Scientist: The target is bacterial azurin: MFLAITKSASAQGSIQKVIIKSNDGMRFDLDEIKVQSGATIELTLVHTGKRTKEEMGHNFVLLQKEVEVRSFAMSVLDEKENGYIPESKEEIISFTKVIAGGESTTITFEAPPKGIYNFLCSVPGHFGLMKGKFIVE

The starting nanobody, numbered sequentially along its chain, is: QVQLQESGGGLVQAGGSLRLSCAASGSIIGKNLVGWYRQAPGKQREFVAISDGDLSNSAGSVKGRFTISRDNAKNTVYLQMNSLEPEDTAVYYCNVIAGRTQYWGQGTQVTVSA

The two are predicted to dock like this:
Amino acid sequence: MFLAITKSASAQGSIQKVIIKSNDGMRFDLDEIKVQSGATIELTLVHTGKRTKEEMGHNFVLLQKEVEVRSFAMSVLDEKENGYIPESKEEIISFTKVIAGGESTTITFEAPPKGIYNFLCSVPGHFGLMKGKFIVE
Amino acid sequence: QVQLQESGGGLVQAGGSLRLSCAASGSIIGKNLVGWYRQAPGKQREFVAISDGDLSNSAGSVKGRFTISRDNAKNTVYLQMNSLEPEDTAVYYCNVIAGRTQYWGQGTQVTVSA
Repeated sequence: MFLAITKSASAQGSIQKVIIKSNDGMRFDLDEIKVQSGATIELTLVHTGKRTKEEMGHNFVLLQKEVEVRSFAMSVLDEKENGYIPESKEEIISFTKVIAGGESTTITFEAPPKGIYNFLCSVPGHFGLMKGKFIVE
Repeated sequence: QVQLQESGGGLVQAGGSLRLSCAASGSIIGKNLVGWYRQAPGKQREFVAISDGDLSNSAGSVKGRFTISRDNAKNTVYLQMNSLEPEDTAVYYCNVIAGRTQYWGQGTQVTVSA
């Protein structure tokens, strides 16, 4: 009866829930997210607007350490059919699908190592306003 | 108050060219993110081209035909449109993001006849 009990998927003291909102104004409500190292992250993206996916769709993309927002965003402009996510996931920690106004979506992932990471909306042109820092401390 | 004004639209035959201009009333072009978008009749506004001063790219449907550029001395953004097709018919809007502020122009009509 050792570490196996403390490692159960139901050991919920390590789960950190994060809500980030997006809107028809092409904005996130947060430009900074702080989480604890070792946590399992349950992130919910909420679209508080009314516009369709084609008009003002948003996603949340968390990038690997050292990946710059603008270079990533510029590389996926033609990836509409893949939700503006490249086929290779080597630069991505986690991502959501693109959602329309009135929708929400939840992703679950392990907090990456301590450090500072970039996040964005990868829909073309949105990264100018829709970006921020994901801080694991 | 800073404003954007597009110009250079008009009627052109398929295969032709136009250059759109977007003049800012203040010094907001610089290295800020600038873009062109378009809205055809009965359709949603869509992305055309974007530039941050160092990198630029365009939508796949216009790649190789349309080029975004800027002239910071004139505080102006351009869209060079070549090999125009009837499907390019739309109102074209310029967009500038400076800091946390987004600016839109009023649009200029481009009509491409067969």

All structures and binding outcomes here are computed, not measured.

Are the nanobody swaps S51→D and N57→Q, both in CDR2, bad news for binding?

Colleague: Yes, predicted binding falls. Beforehand, S51 grazes the target's M74, while N57 hydrogen-bonds to the M74 backbone and rests on the target's L77. The mutant has no reliable pose, and either the added charge or the longer amide could be responsible.

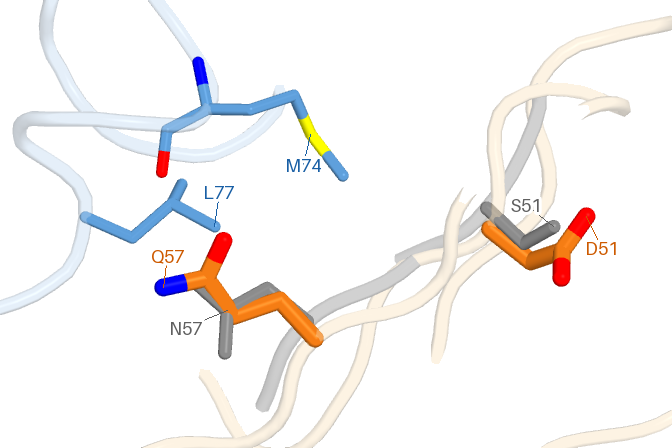
N57→Q and S51→D near the target's M74 and L77, with old side chains gray, new ones orange and target residues blue. In every panel, a dashed line is a polar contact in that particular model; the text follows the consensus of the predictions, so the two can differ.

Scientist: How does I50→K in CDR2, with R100→D in CDR3, look?

Colleague: Very poor: modelled binding drops sharply, and placement becomes uncertain. R100 has a backbone hydrogen bond to the target's R27, despite their like charges. I50 sits against the target's M74 and L77, a greasy surface that probably suits lysine badly, though the swaps aren't separated.

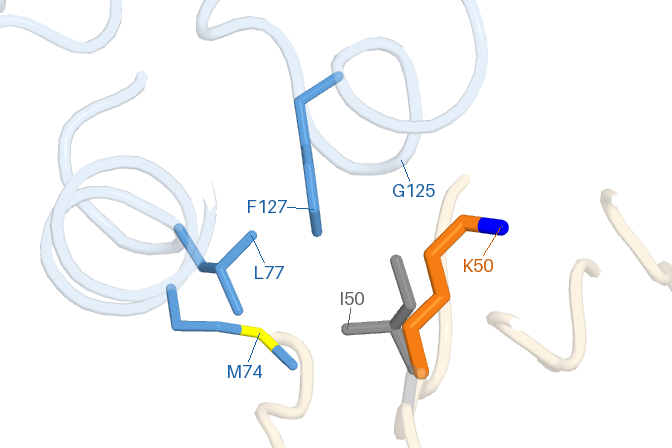
I50→K laid onto the earlier pose, beside the target's M74, L77, G125 and F127.

Scientist: Does the mutant with L55→Y and G99→D retain less affinity than the best design so far?

Colleague: Yes, it is predicted to retain less. In CDR2, tyrosine lies against the target's M74 just as leucine does. In CDR3, G99 brushes the target's L129, whereas aspartate finds no steady partner. Neither swap adds a contact.

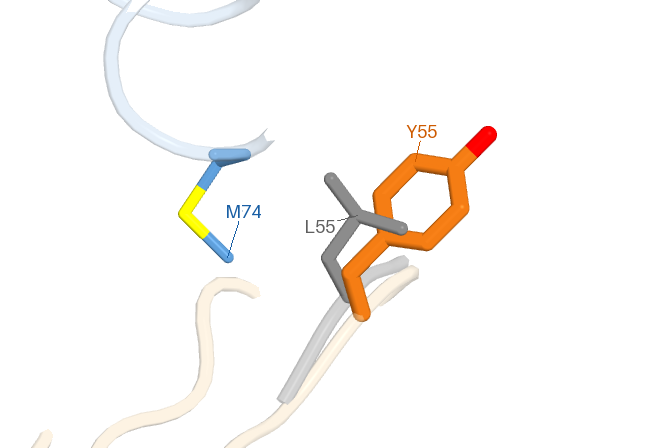
L55→Y beside the target's M74, with the old binder laid onto the new pose.

Scientist: Is I97→L in CDR3 bad news?

Colleague: No, it's good news for predicted binding, and we keep it. Both side chains press against the target's G128 and L129, and the binder's G60 even loses a backbone hydrogen bond to the target's D78. The contacts don't explain the gain, but leucine branches farther from the backbone and may fit more comfortably.

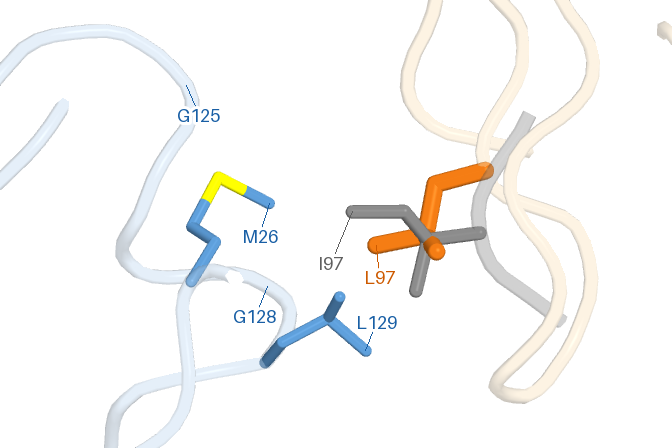
I97→L among the target's M26, G125, G128 and L129.

Scientist: How does L33→I in CDR1 look?

Colleague: Much weaker in the prediction. L33 leans on the target's F127, and with isoleucine there is no trustworthy pose. Both are hydrophobic and equal in size, so shape presumably matters in this setting.

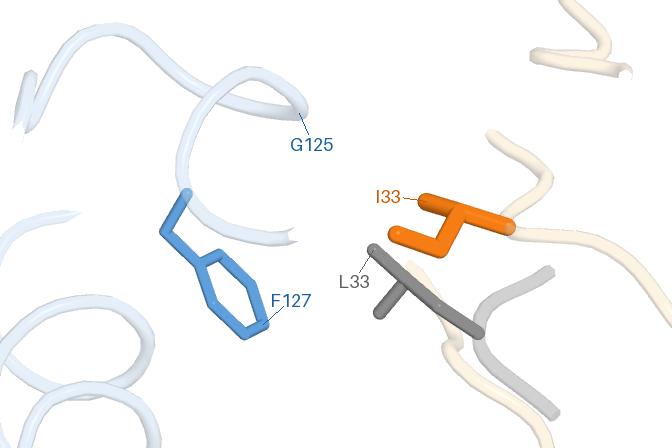
L33→I near the target's G125 and F127.

Scientist: Does L55→E with S58→T, both in CDR2, retain less affinity?

Colleague: Yes, far less is expected, with no dependable pose. L55 covers the target's M74, while S58 only skims its L77 and D78. Putting a carboxylate against methionine is the likelier problem, but threonine may contribute.

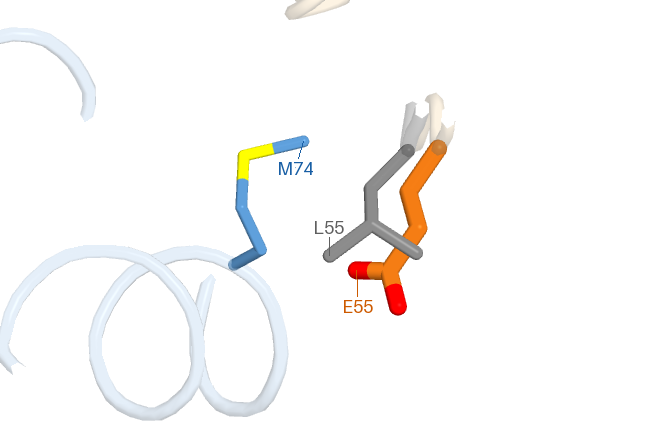
L55→E beside the target's M74.

Scientist: Is D52→Q in CDR2 bad news?

Colleague: Yes, computed binding falls steeply. D52 lies against the target's R70 and forms a salt bridge with it, and the mutant can't be placed reliably. Glutamine can hydrogen-bond but has no charge, which suggests the ion pair is an anchor.

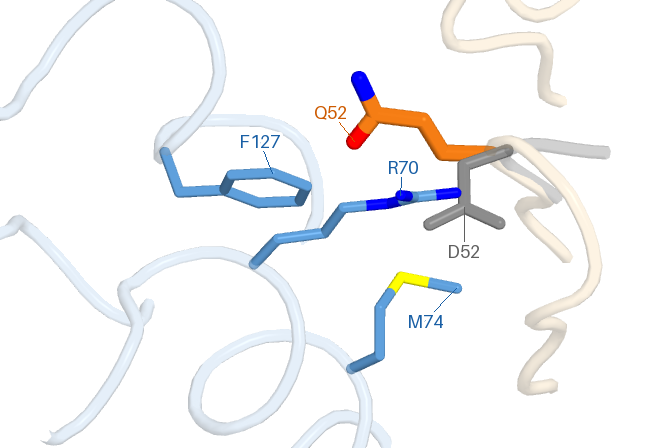
D52→Q laid onto the earlier pose, near the target's R70, M74 and F127.

Scientist: How do D54→M in CDR2 and R100→K look together?

Colleague: Predicted binding deteriorates badly, leaving the pose unresolved. D54 also bridges to the target's R70, which methionine cannot do. R100 touches the target's L129 and sits near its R27, where lysine would keep the like charge. I suspect the lost bridge, without being able to isolate it.

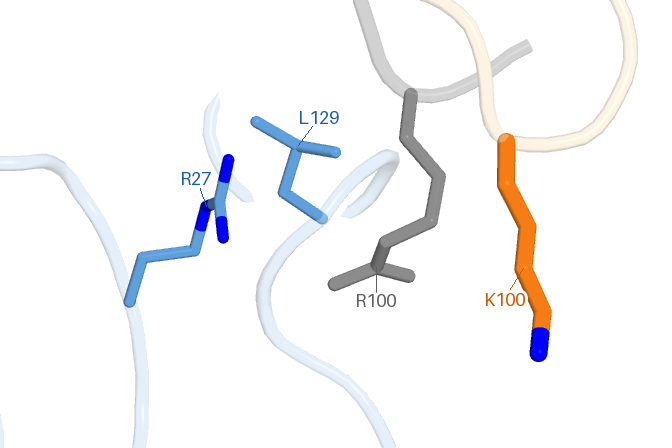
R100→K near the target's R27 and L129.

Scientist: Does the I50→V mutant retain less affinity?

Colleague: Yes, much less in the model, and no convincing pose emerges. Valine is just one carbon smaller, so isoleucine's full reach may be needed to meet the target's M74 and L77.

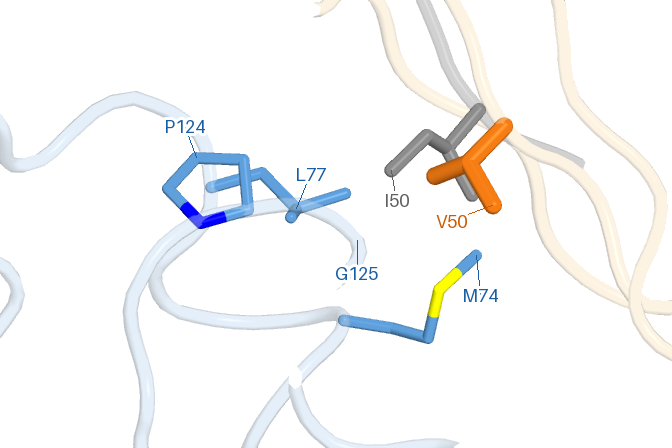
I50→V among the target's M74, L77, P124 and G125.

Scientist: Is N57→K bad news?

Colleague: Yes, the predicted loss is large. Asparagine bonds to the backbone of the target's M74 and touches its L77, whereas the lysine mutant has no settled placement. A long, charged side chain may be hard to accommodate there.

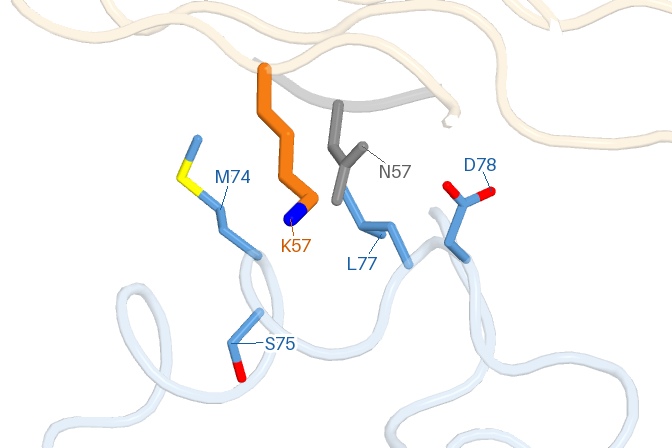
N57→K near the target's M74, S75, L77 and D78.

Scientist: How does L33→I with N57→G look?

Colleague: Very promising: predicted binding improves greatly, and this becomes the best design so far. I33 keeps the contact with the target's F127, which the binder's D52 now reaches too. G57 gives up the hydrogen bond and only grazes the target's M74 and L77. Since L33→I alone fares badly, glycine makes the difference in this pairing, perhaps by giving CDR2 room to settle. Whether isoleucine helps is unknown.

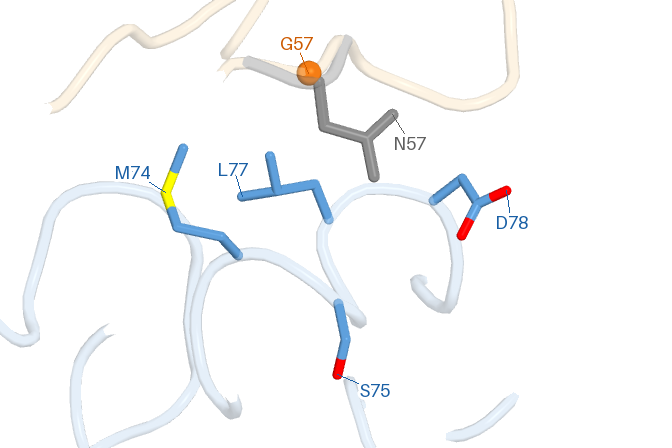
N57→G near the target's M74, S75, L77 and D78.

Scientist: Does G53→E in CDR2, with L97→W, retain less affinity?

Colleague: Yes, far less by prediction. Like glycine, E53 hardly meets the target's R70, so the charge gains no salt bridge. W97 trades the target's G128 and L129 for its M26, and the binder's Q102 loses contact with M26. The ring may be too bulky, although both swaps could matter.

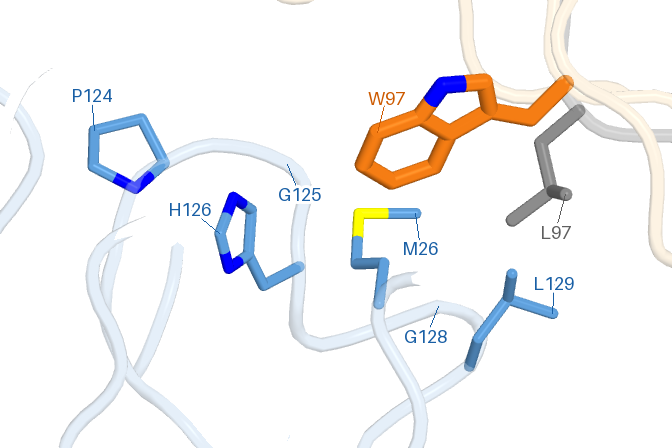
L97→W among the target's M26, P124, G125, H126, G128 and L129.

Scientist: Are A98→Y and T101→Q in CDR3 bad news?

Colleague: No, expected binding rises, and both carry forward. Neither position holds a steady target contact before or after, but the binder's L97 now also reaches the target's M26. An indirect effect on loop shape is plausible, with no way to credit either swap alone.

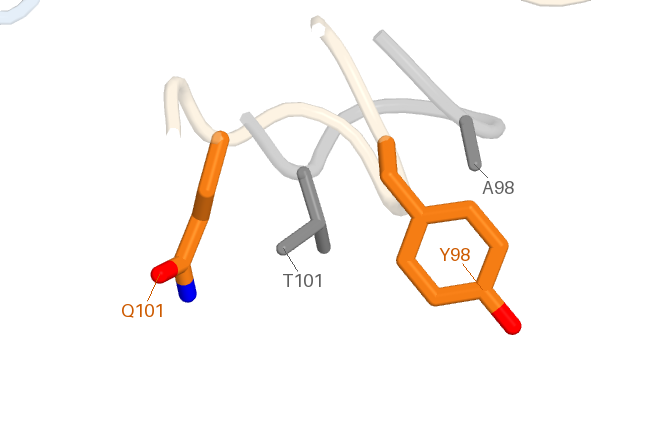
A98→Y and T101→Q, with no target residue close enough to be drawn.

Scientist: How does G53→Q with S58→K look?

Colleague: Poor; modelled binding weakens. Q53 packs against the target's R70 where glycine merely brushes it, and the binder's D52 gains packing there too. But K58, like serine, only skims the target's L77 and D78, and the binder's K63 stops packing against D78. Extra contact doesn't guarantee improvement.

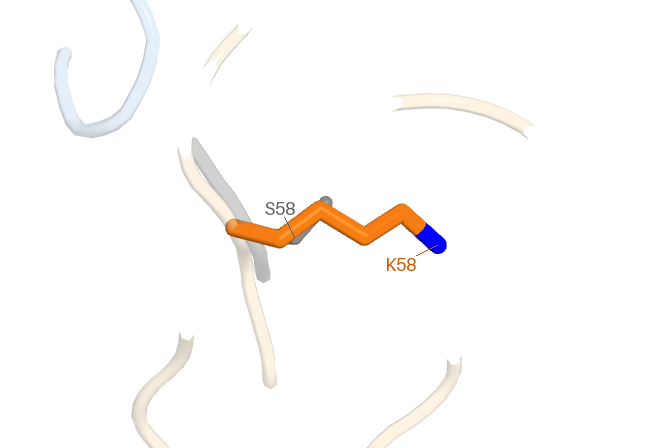
S58→K, with no target residue close enough to be drawn.

Scientist: Does L55→M with L97→F retain less affinity?

Colleague: Yes, considerably less is predicted. M55 keeps the target's M74 but loses its R70, while F97 keeps the target's M26 and L129 and exchanges G128 for G125. The binder's D54 gains packing on R70, but its D52 loses both a backbone hydrogen bond to R70 and contact with the target's F127. The changed shapes seem to disturb neighboring contacts.

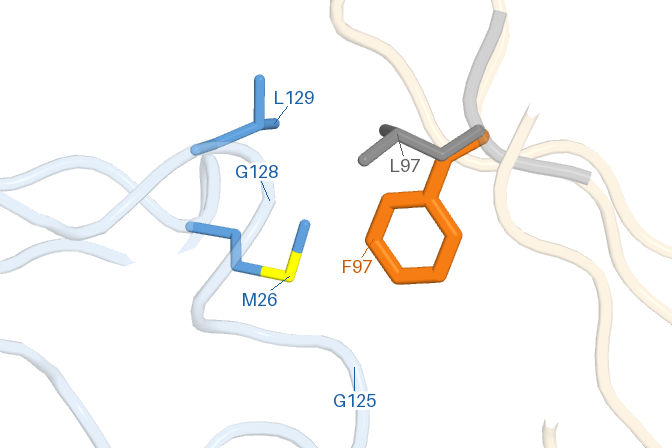
L97→F among the target's M26, G125, G128 and L129.

Scientist: Are D54→M and G57→D bad news?

Colleague: Yes, computed binding plunges and the pose is in doubt. Methionine removes a salt bridge to the target's R70, while aspartate adds bulk and charge where glycine just clears the target's M74 and L77. Either could be enough.

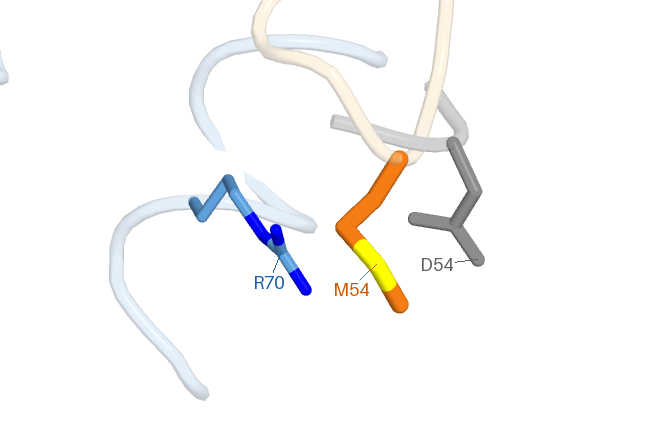
D54→M beside the target's R70.

Scientist: How does L55→I look?

Colleague: Unfavorable, with weaker predicted binding. Isoleucine still meets the target's R70 and M74. However, the binder's D52, while gaining packing on R70, loses its backbone hydrogen bond there and its contacts with the target's M74 and F127. Branching near the backbone may nudge the loop.

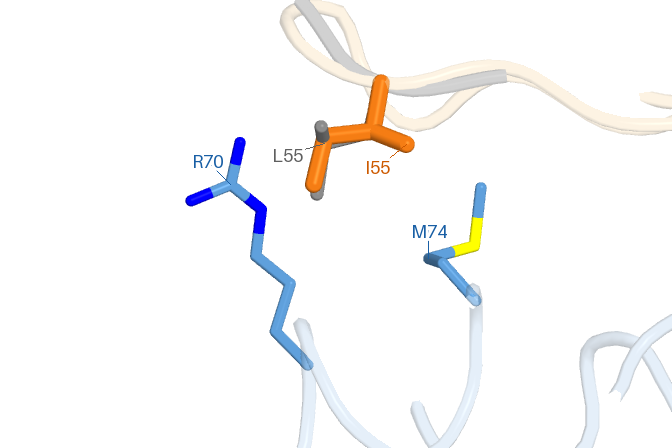
L55→I beside the target's R70 and M74.

Scientist: Does G30→S in CDR1, with L97→I, retain less affinity?

Colleague: Yes, the prediction is lower. Position 30 has no steady target contact either way. I97 keeps only the target's L129, letting go of M26 and G128, and the binder's D52 slips off the target's M74. That agrees with the earlier preference for leucine, though serine could play a part.

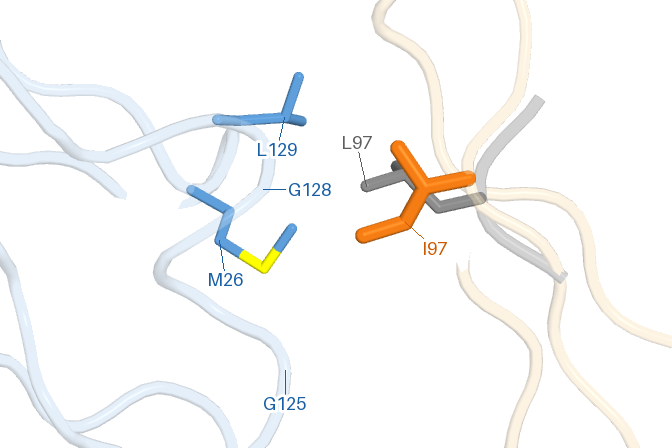
L97→I among the target's M26, G125, G128 and L129.

Scientist: Which design is best overall?

Colleague: The one combining L33→I, N57→G, I97→L, A98→Y and T101→Q. It is predicted to bind far better than the start, with a confidently modelled interface: QVQLQESGGGLVQAGGSLRLSCAASGSIIGKNIVGWYRQAPGKQREFVAISDGDLSGSAGSVKGRFTISRDNAKNTVYLQMNSLEPEDTAVYYCNVLYGRQQYWGQGTQVTVSA

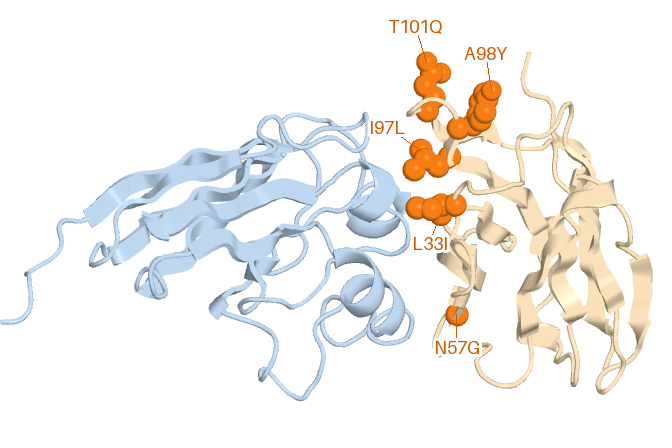
The final complex, with the target pale blue, the binder pale orange and side chains that differ from the start as orange spheres.

Scientist: What does this target want from a binder?

Colleague: The predictions favor closely fitted hydrophobic side chains with charged anchors alongside. Isoleucine at binder position 50 covers the target's M74 and L77, leucine at 55 meets its R70 and M74, and leucine at 97 spans its M26, G128 and L129. The binder's I33 meets the target's F127, but is favored only together with glycine at 57. Aspartates at 52 and 54 pair with the target's R70, and Y98 with Q101 seems to help indirectly.

The binder's framework contributes too, though it goes unvaried: F47 rests on the target's L77 and P124, K63 pairs with its D78, and Q44 hydrogen-bonds to its T52.

The predictions disfavor shortening I50, neutralizing D52 or putting lysine at 57. Paired swaps also caution against losing D54, adding charge at 50 or 55, and placing aromatic rings at 97. Even exchanging leucine and isoleucine can matter, and its effect can depend on the other swaps present.